The starting design was a 126-residue nanobody (VHH) that sat with its CDR2 and CDR3 loops against the helices and strands of a Spirosoma transcription-repair coupling factor, possibly a single domain of that protein. All structures and binding effects were predicted by computer, and none was measured.

Target sequence: MFVHTVFFWLRHPESQDDHQALRAGLEGLKSITDITTAYVGTPAETRRPVIDHSYDFALTLVFADKAAHDAYQVHPGHLAFVDKCSHLWERVQIYDAVS

Starting nanobody: QVQLQESGGGLVQAGGSLRLSCAASERTIEDYHMGWFRQGPGKEREFAAAIFWNPEYAYYADSVKGRFTISRDNDKNTVYLQMNSLKPDDTAVYYCAADDGSDVILFFSPRNIEYWGQGTQVTVSS

Computed backbone of the complex, before any changes:
């Protein structure tokens, strides 16, 4: 399994329109057939010092292997998402893991 | 490290064509996402065109779609941007960009790009 996790910080975290736009874009990614499992989330209500809850959205994508992940990266749906939505965030952080 | 050197910029009349080249050295570029960004007067650097690898796929900003064509020649370690039907609004410094293929999401934001060329000026007169 290849697990691709992305955290997003909005440029304008106070904007409900921007929250809705990014959520819609992220939910749209779930239709890409290279993805085995997808989750779109926001920070949980957990507050221990080790927990980073400063991000606005989390995207978790599970792929069968690296080849499926690499195909997703250049899939027209993913490219359109990045092109349309990248103005919404000021920062992303990515973690890739294998099992 | 990859080093990028642009060439082919210049002055051209509206409706004309130019071909930009980006020669890479130090590393082969066949495993890199490559692209062109541009910065017009008083504007931020913006995405124009990209050619991704694995699988190879070309992607264009709406403002240049149908007029610009990106290509790569791995034997020459070079990326090209063929610019046709040029307009005054295409006037900008054009920058070659390279990323070692980690994540496409980062490629559309200039601040996340690993390697830049020095830029080449394109001026389109009316």
């Amino acid at each position: 399994m290849f697990v691709h996790t992305v955290f997003f910080w909005l440029r304008h975290p106070e904007s409900q329109d921007d929250h809705q736009a990014l959520r819609a874009g992220l939910e749209g990614l779930k239709s890409i057939t290279d993805i085995t499992t997808a989750y779109v989330g926001t920070p949980a209500e957990t507050r221990r010092p080790v927990i980073d809850h400063s991000y606005d959205f989390a995207l978790t994508l599970v792929f069968a292997d690296k080849a499926a992940h690499d195909a997703y990266q250049v899939h027209p749906g993913h490219l359109a998402f990045v092109d349309k939505c990248s103005h919404l965030w000021e920062r992303v952080q990515i973690y890739d893991a294998v099992s | 490290q990859v080093q990028l050197q642009e060439s082919g910029g210049g002055l051209v009349q509206a409706g004309g064509s130019l071909r930009l080249s980006c020669a890479a050295s130090e590393r082969t570029i066949e495993d890199y996402h490559m692209g062109w960004f541009r910065q017009g007067p008083g504007k931020e650097r913006e995405f124009a065109a990209a050619i991704f690898w694995n699988p190879e796929y070309a992607y264009y900003a709406d403002s240049v779609k149908g007029r610009f064509t990106i290509s790569r020649d791995n034997d020459k370690n070079t990326v090209y941007l063929q610019m046709n039907s040029l307009k005054p609004d295409d006037t900008a410094v054009y920058y070659c960009a390279a990323d070692d293929g980690s994540d496409v999401i980062l490629f559309f934001s200039p601040r996340n790009i690993e390697y830049w060329g020095q830029g080449t000026q394109v001026t389109v007169s009316s």

Residues are numbered sequentially along each chain, without an antibody scheme. In CDR2, F52, P55, Y57 and Y59 lay across a helical surface formed by the target's V74, L79 and D83. In CDR3, D103 and V104 met the target's Q73, I105 reached its F8, V82 and W89, F108 covered its L79, V82 and D83, and R111 lay against its E90. Every edit was to the nanobody, and each trial was compared with the working design, the best one up to that point.

The first trial made D103H in CDR3, where the aspartate hydrogen-bonded to the target's H4 and Q73 and rested against I94. Following this edit, the nanobody was predicted to bind less tightly. The variant could not be placed reliably, so its contacts were unknown. A bulkier, mostly neutral ring probably could not reproduce the carboxylate's hydrogen bonds.

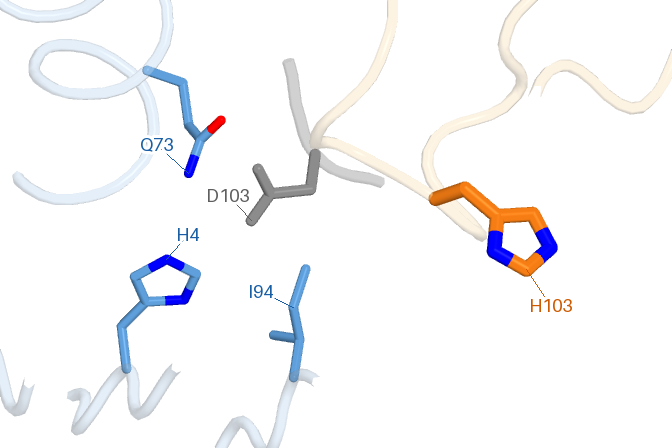
D103H laid onto the working design's pose near H4, Q73 and I94, with the old side chain gray, the new one orange and the target's residues blue. These views use one predicted model apiece and draw its polar contacts as dashes; the description keeps to bonds found in a majority of the models.

Trial 2 made L106V, shortening a CDR3 leucine that only grazed the target's V92 and I94. The variant was predicted to be about as effective a binder, and the working design stayed. Valine made no consistent contact, and the pose shifted: the nanobody's S102 gained a hydrogen bond to the target's D96 and D103 drew closer to H4 and Q73, while V104 and I105 lost some helix packing. These changes may have canceled out.

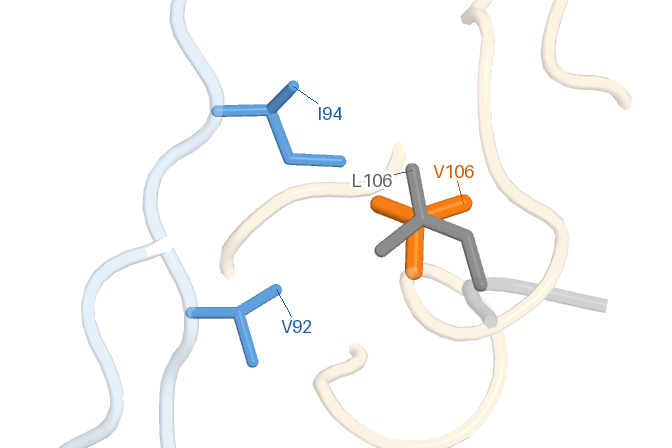
L106V beside the target's V92 and I94.

Trial 3 made D103S, replacing the aspartate that bonded to the target's H4 and Q73. Predicted binding went down, and no dependable pose emerged. Serine can hydrogen-bond but is shorter and uncharged. Together with the histidine result, this suggested that the site favored aspartate's particular reach and pair of accepting oxygens.

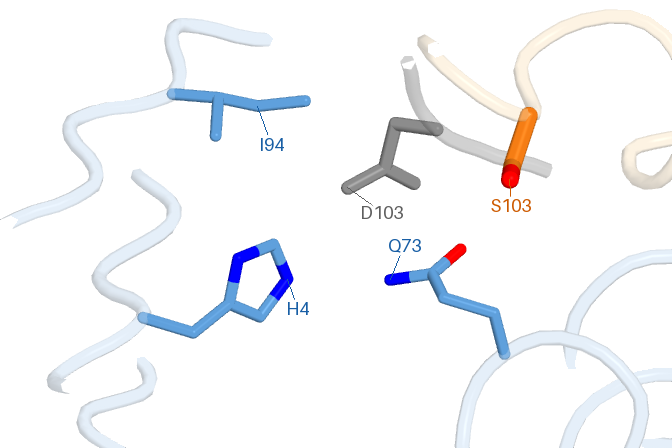
D103S laid onto the working design's pose, with the target's H4, Q73 and I94.

Trial 4 combined N54D+D103S+I105M. N54, in CDR2, brushed the target's D70, D103 held H4 and Q73, and I105 nestled against F8, V82 and W89. The predicted effect on binding was detrimental, and the pose was again uncertain. D103S had done as much alone, so the trial said little about the other two edits.

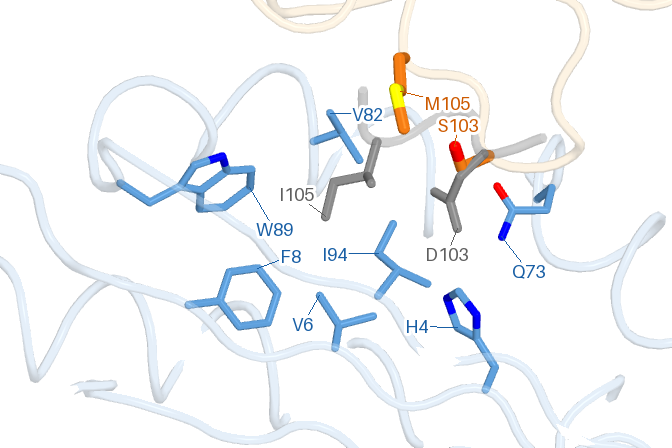
I105M and D103S laid onto the working design's pose, among the target's H4, F8, Q73, V82, W89 and I94.

Trial 5 made P55V+V104I+L106V. P55 touched the target's V74, V104 lay against Q73 and L79 with a backbone hydrogen bond to Q73, and L106 skimmed V92 and I94. For this variant, predicted binding improved, and it became the working design. V55 kept the V74 contact, I104 lightly met Q73, H78 and V82, and V106 remained marginal. The pose shifted, bringing the nanobody's Y59 onto V82 and D103 against H4 and Q73, at the cost of some packing by D103, I105 and F108. Reseating the loops may have helped, but no single edit could be credited.

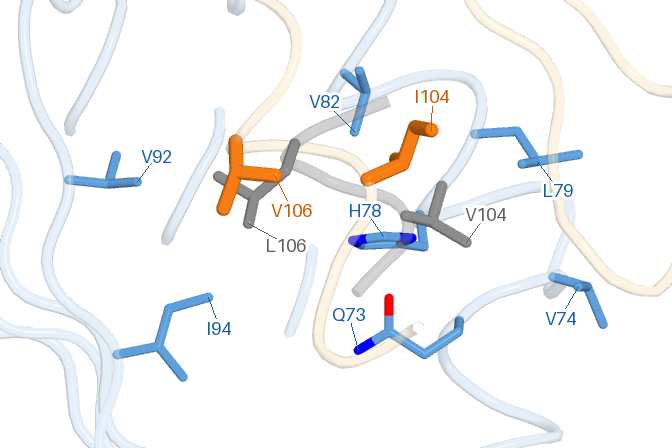
V104I and L106V near the target's Q73, H78, L79, V82, V92 and I94.

Trial 6 made V106L+F108Q+S109R. V106 was just within reach of the target's V92 and I94, F108 now covered V82 and S86, and S109 hydrogen-bonded to the backbone of E90. In this variant, the modelled association was far weaker than in the working design, with no trustworthy pose. Leucine had been tolerated at 106 before, so the likelier causes were removing the aromatic ring or putting a long cation near the target's R11 and R91.

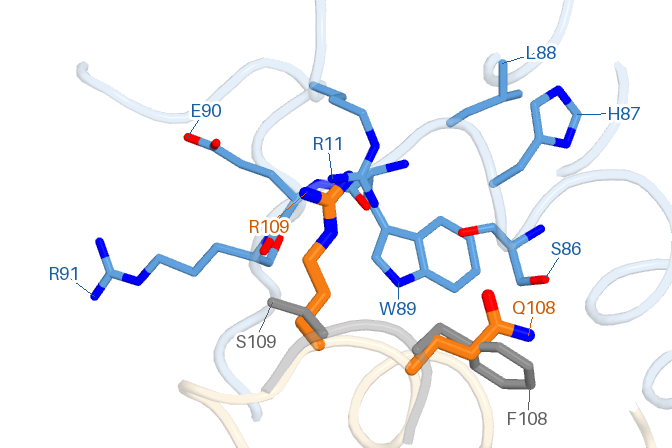
S109R and F108Q laid onto the working design's pose, near the target's R11, S86, W89, E90 and R91.

Trial 7 made S102T+R111Q+N112D in CDR3. S102 hydrogen-bonded to the target's D96, R111 formed a salt bridge with E90 and lay along R91, and N112 sat against V92 and bonded to its backbone. After these edits, the nanobody was expected to bind less tightly, and they were dropped. T102 only brushed I94, Q111 kept the R91 contact without the salt bridge, and D112 scarcely reached R91 and V92. The nanobody's W53 gained contact with D70, which apparently did not make up for the lost polar links.

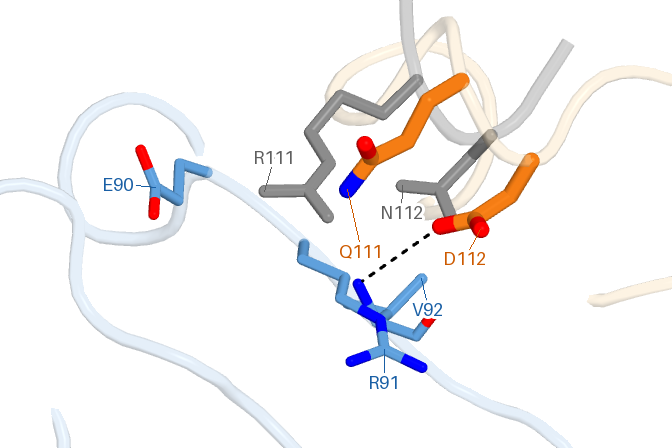
N112D and R111Q beside the target's E90, R91 and V92.

Trial 8 made F107I+S109A+P110R. Neither F107 nor P110 had a lasting target contact, while S109 bonded to the backbone of the target's E90. The variant was predicted to be a far stronger binder and became the working design. I107 still made no regular contact, A109 settled against R91, and R110 formed both a salt bridge and a backbone-to-backbone hydrogen bond with E90. Proline lacks a backbone NH, so replacing it could supply a donor as well as a charge. That was a plausible source of the gain, though no trial isolated it. Elsewhere, the nanobody's F52 lost contact with V74 and L79, while V55 reached L79.

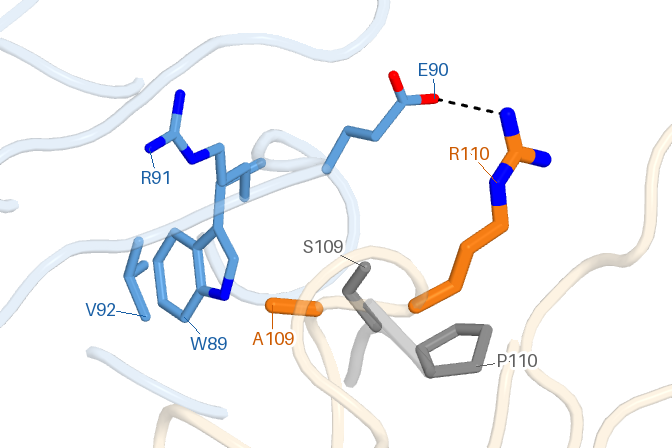
S109A and P110R along the target's W89, E90, R91 and V92.

Trial 9 made S102E, at a serine that by then only grazed the target's Q73. Predicted binding went up, and the edit was carried forward. The longer, acidic side chain formed a salt bridge with the target's K66, which probably outweighed its closeness to the like-charged D70.

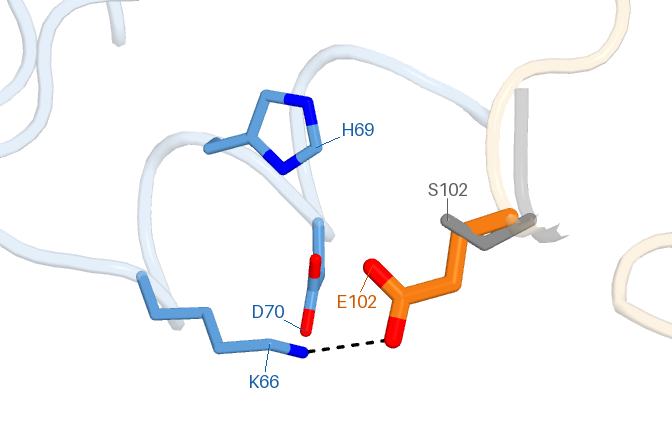
S102E near the target's K66, H69 and D70.

Trial 10 made V55I+V106D+A109V. V55 rested on the target's V74 and L79, V106 skimmed V92 and I94, and A109 sat against R91. The computed effect on binding was severely detrimental, and the variant had no reliable placement. An acid beside two hydrophobic strand residues could have been costly, as could added bulk at 55 or 109, but these could not be separated.

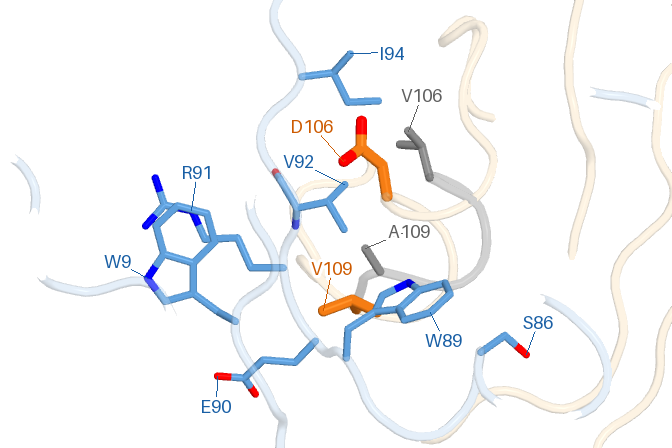
A109V and V106D laid onto the working design's pose, near the target's W89, E90, R91, V92 and I94.

Trial 11 made I105N. The isoleucine now filled a hydrophobic pocket lined by the target's V6, F8, W89, V92 and I94, and its backbone hydrogen-bonded to W89. For this variant, predicted binding deteriorated sharply, leaving no credible pose. Asparagine is close in size, but its amide would probably have given up water and found few partners among those nonpolar side chains.

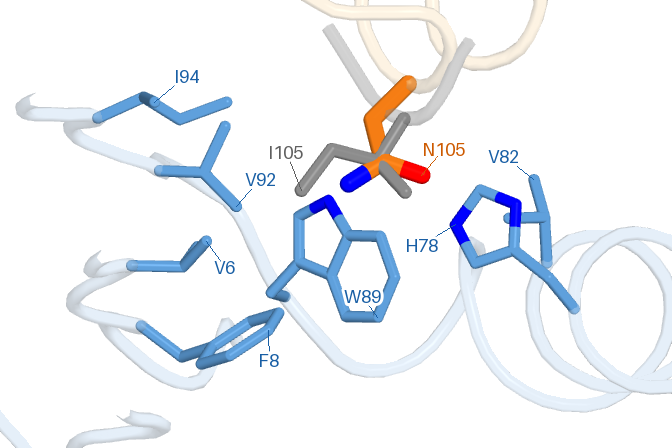
I105N among the target's V6, F8, H78, V82, W89, V92 and I94.

Trial 12 made F52L, at a CDR2 phenylalanine that no longer touched the target consistently. In this variant, the modelled association was stronger, and it became the working design. L52 just reached the target's L79, while the nanobody's E102 lost its salt bridge to K66 and leaned against D70. These contacts did not explain the gain.

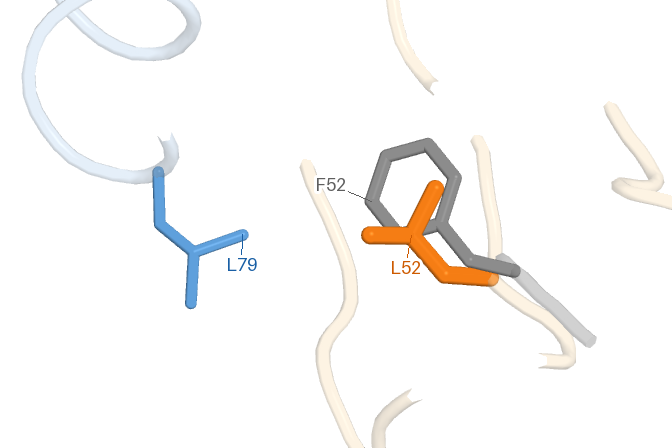
F52L beside the target's L79.

Trial 13 made F108L, changing the CDR3 ring that covered the target's V82 and S86. Following this edit, the nanobody was predicted to bind far less tightly, and its pose could not be established. Leucine is also hydrophobic, so the helix surface seemed to need the breadth and flatness of a ring.

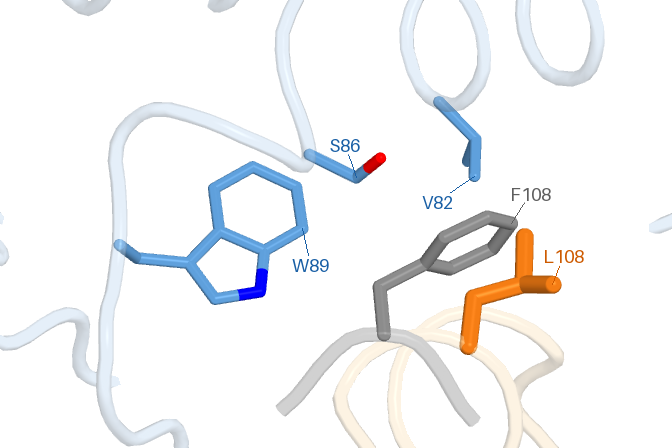
F108L laid onto the working design's pose, with the target's V82, S86 and W89.

Trial 14 made F108Y, adding a hydroxyl to that same ring over the target's V82 and S86. The variant was predicted to be a weaker binder, though by less than with leucine, and phenylalanine stayed. Tyrosine kept both contacts, but CDR2 rearranged: Y57 gained contacts with V82 and D83, while Y59 lost V82 and its hydrogen bond to the L79 backbone. The hydroxyl may have disturbed the fit between the two loops.

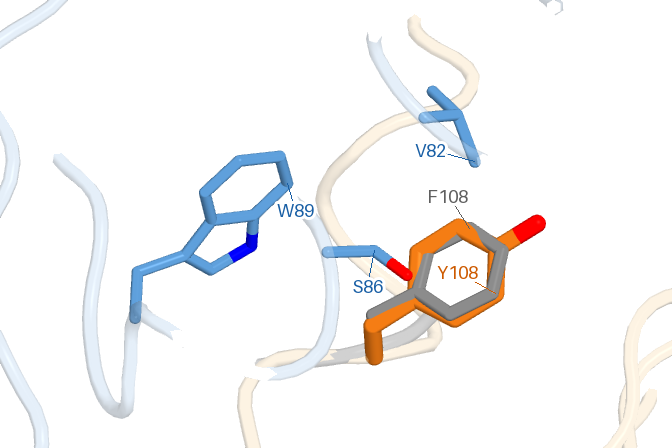
F108Y beside the target's V82, S86 and W89.

Trial 15 made Y57R, at a CDR2 tyrosine lying on the target's L79. Predicted binding stayed about level, and the edit was not kept. Arginine touched L79 and D83 only lightly and formed no salt bridge with the aspartate, which suggested that this position was a tolerant one.

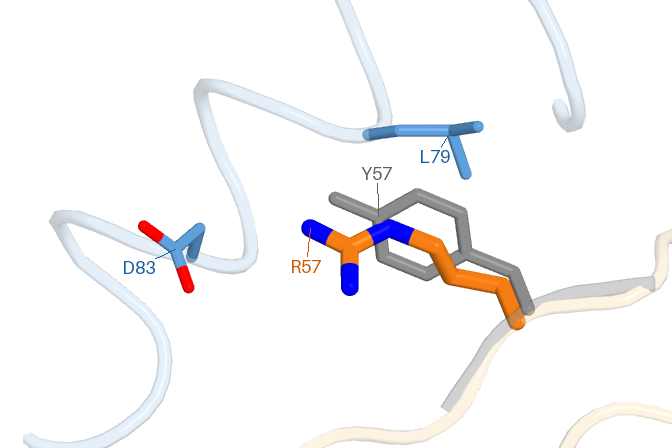
Y57R near the target's L79 and D83.

Trial 16 made F108R+A109N+R111N. F108 covered the target's V82 and S86, A109 met R91, and R111 lay against E90 and R91, holding E90 by a salt bridge and a backbone hydrogen bond. The predicted effect on binding was strongly detrimental. R108 hydrogen-bonded to S86 but lost V82, both asparagines made only glancing contacts, and the nanobody's I105 lost its backbone bond to W89. E102 regained the K66 salt bridge, but losing the ring and R111's grip on E90 probably counted for more.

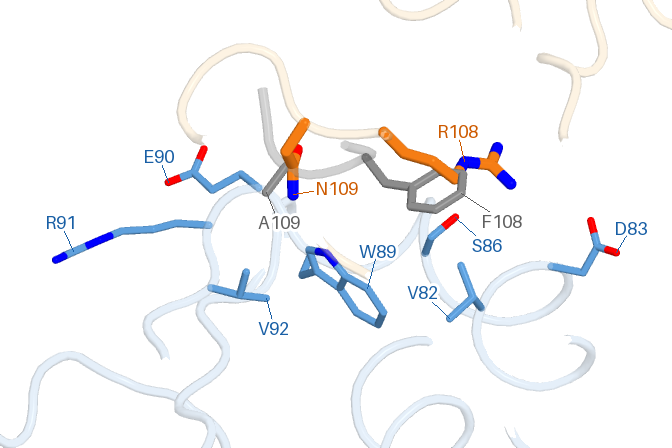
F108R and A109N near the target's V82, D83, S86, W89, E90, R91 and V92.

The best design overall came from trial 12 and carried F52L+P55V+S102E+V104I+L106V+F107I+S109A+P110R. It was predicted to bind far better than the start, with a confidently modelled interface.

Final nanobody: QVQLQESGGGLVQAGGSLRLSCAASERTIEDYHMGWFRQGPGKEREFAAAILWNVEYAYYADSVKGRFTISRDNDKNTVYLQMNSLKPDDTAVYYCAADDGEDIIVIFARRNIEYWGQGTQVTVSS

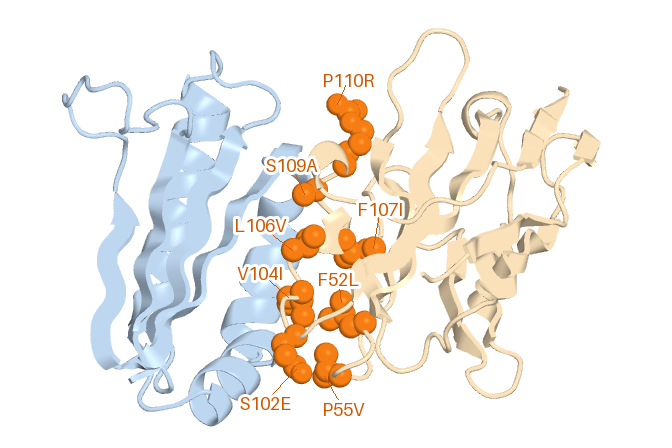
The final complex, with the target pale blue, the nanobody pale orange and the side chains that differ from the start as orange spheres.

Against this target, the predictions favored three CDR3 residues most clearly: a hydrophobic isoleucine at 105 in the pocket around the target's F8 and W89, phenylalanine at 108 over V82 and S86, and aspartate at 103 bonding to Q73. On evidence from combined edits, they also favored a small residue at 109, arginines at 110 and 111 pairing with the target's E90, and asparagine at 112 bonding to the V92 backbone. Glutamate at 102 and leucine at 52 each helped, although the K66 salt bridge did not persist. In CDR2, V55 covered the target's V74 and Y59 bonded to the L79 backbone, while position 57 accepted arginine as readily as tyrosine. The edits to avoid were a polar side chain at 105, any tested replacement of D103 or F108 and, less certainly, an acid at 106, bulk at 109 or loss of the charge at 111.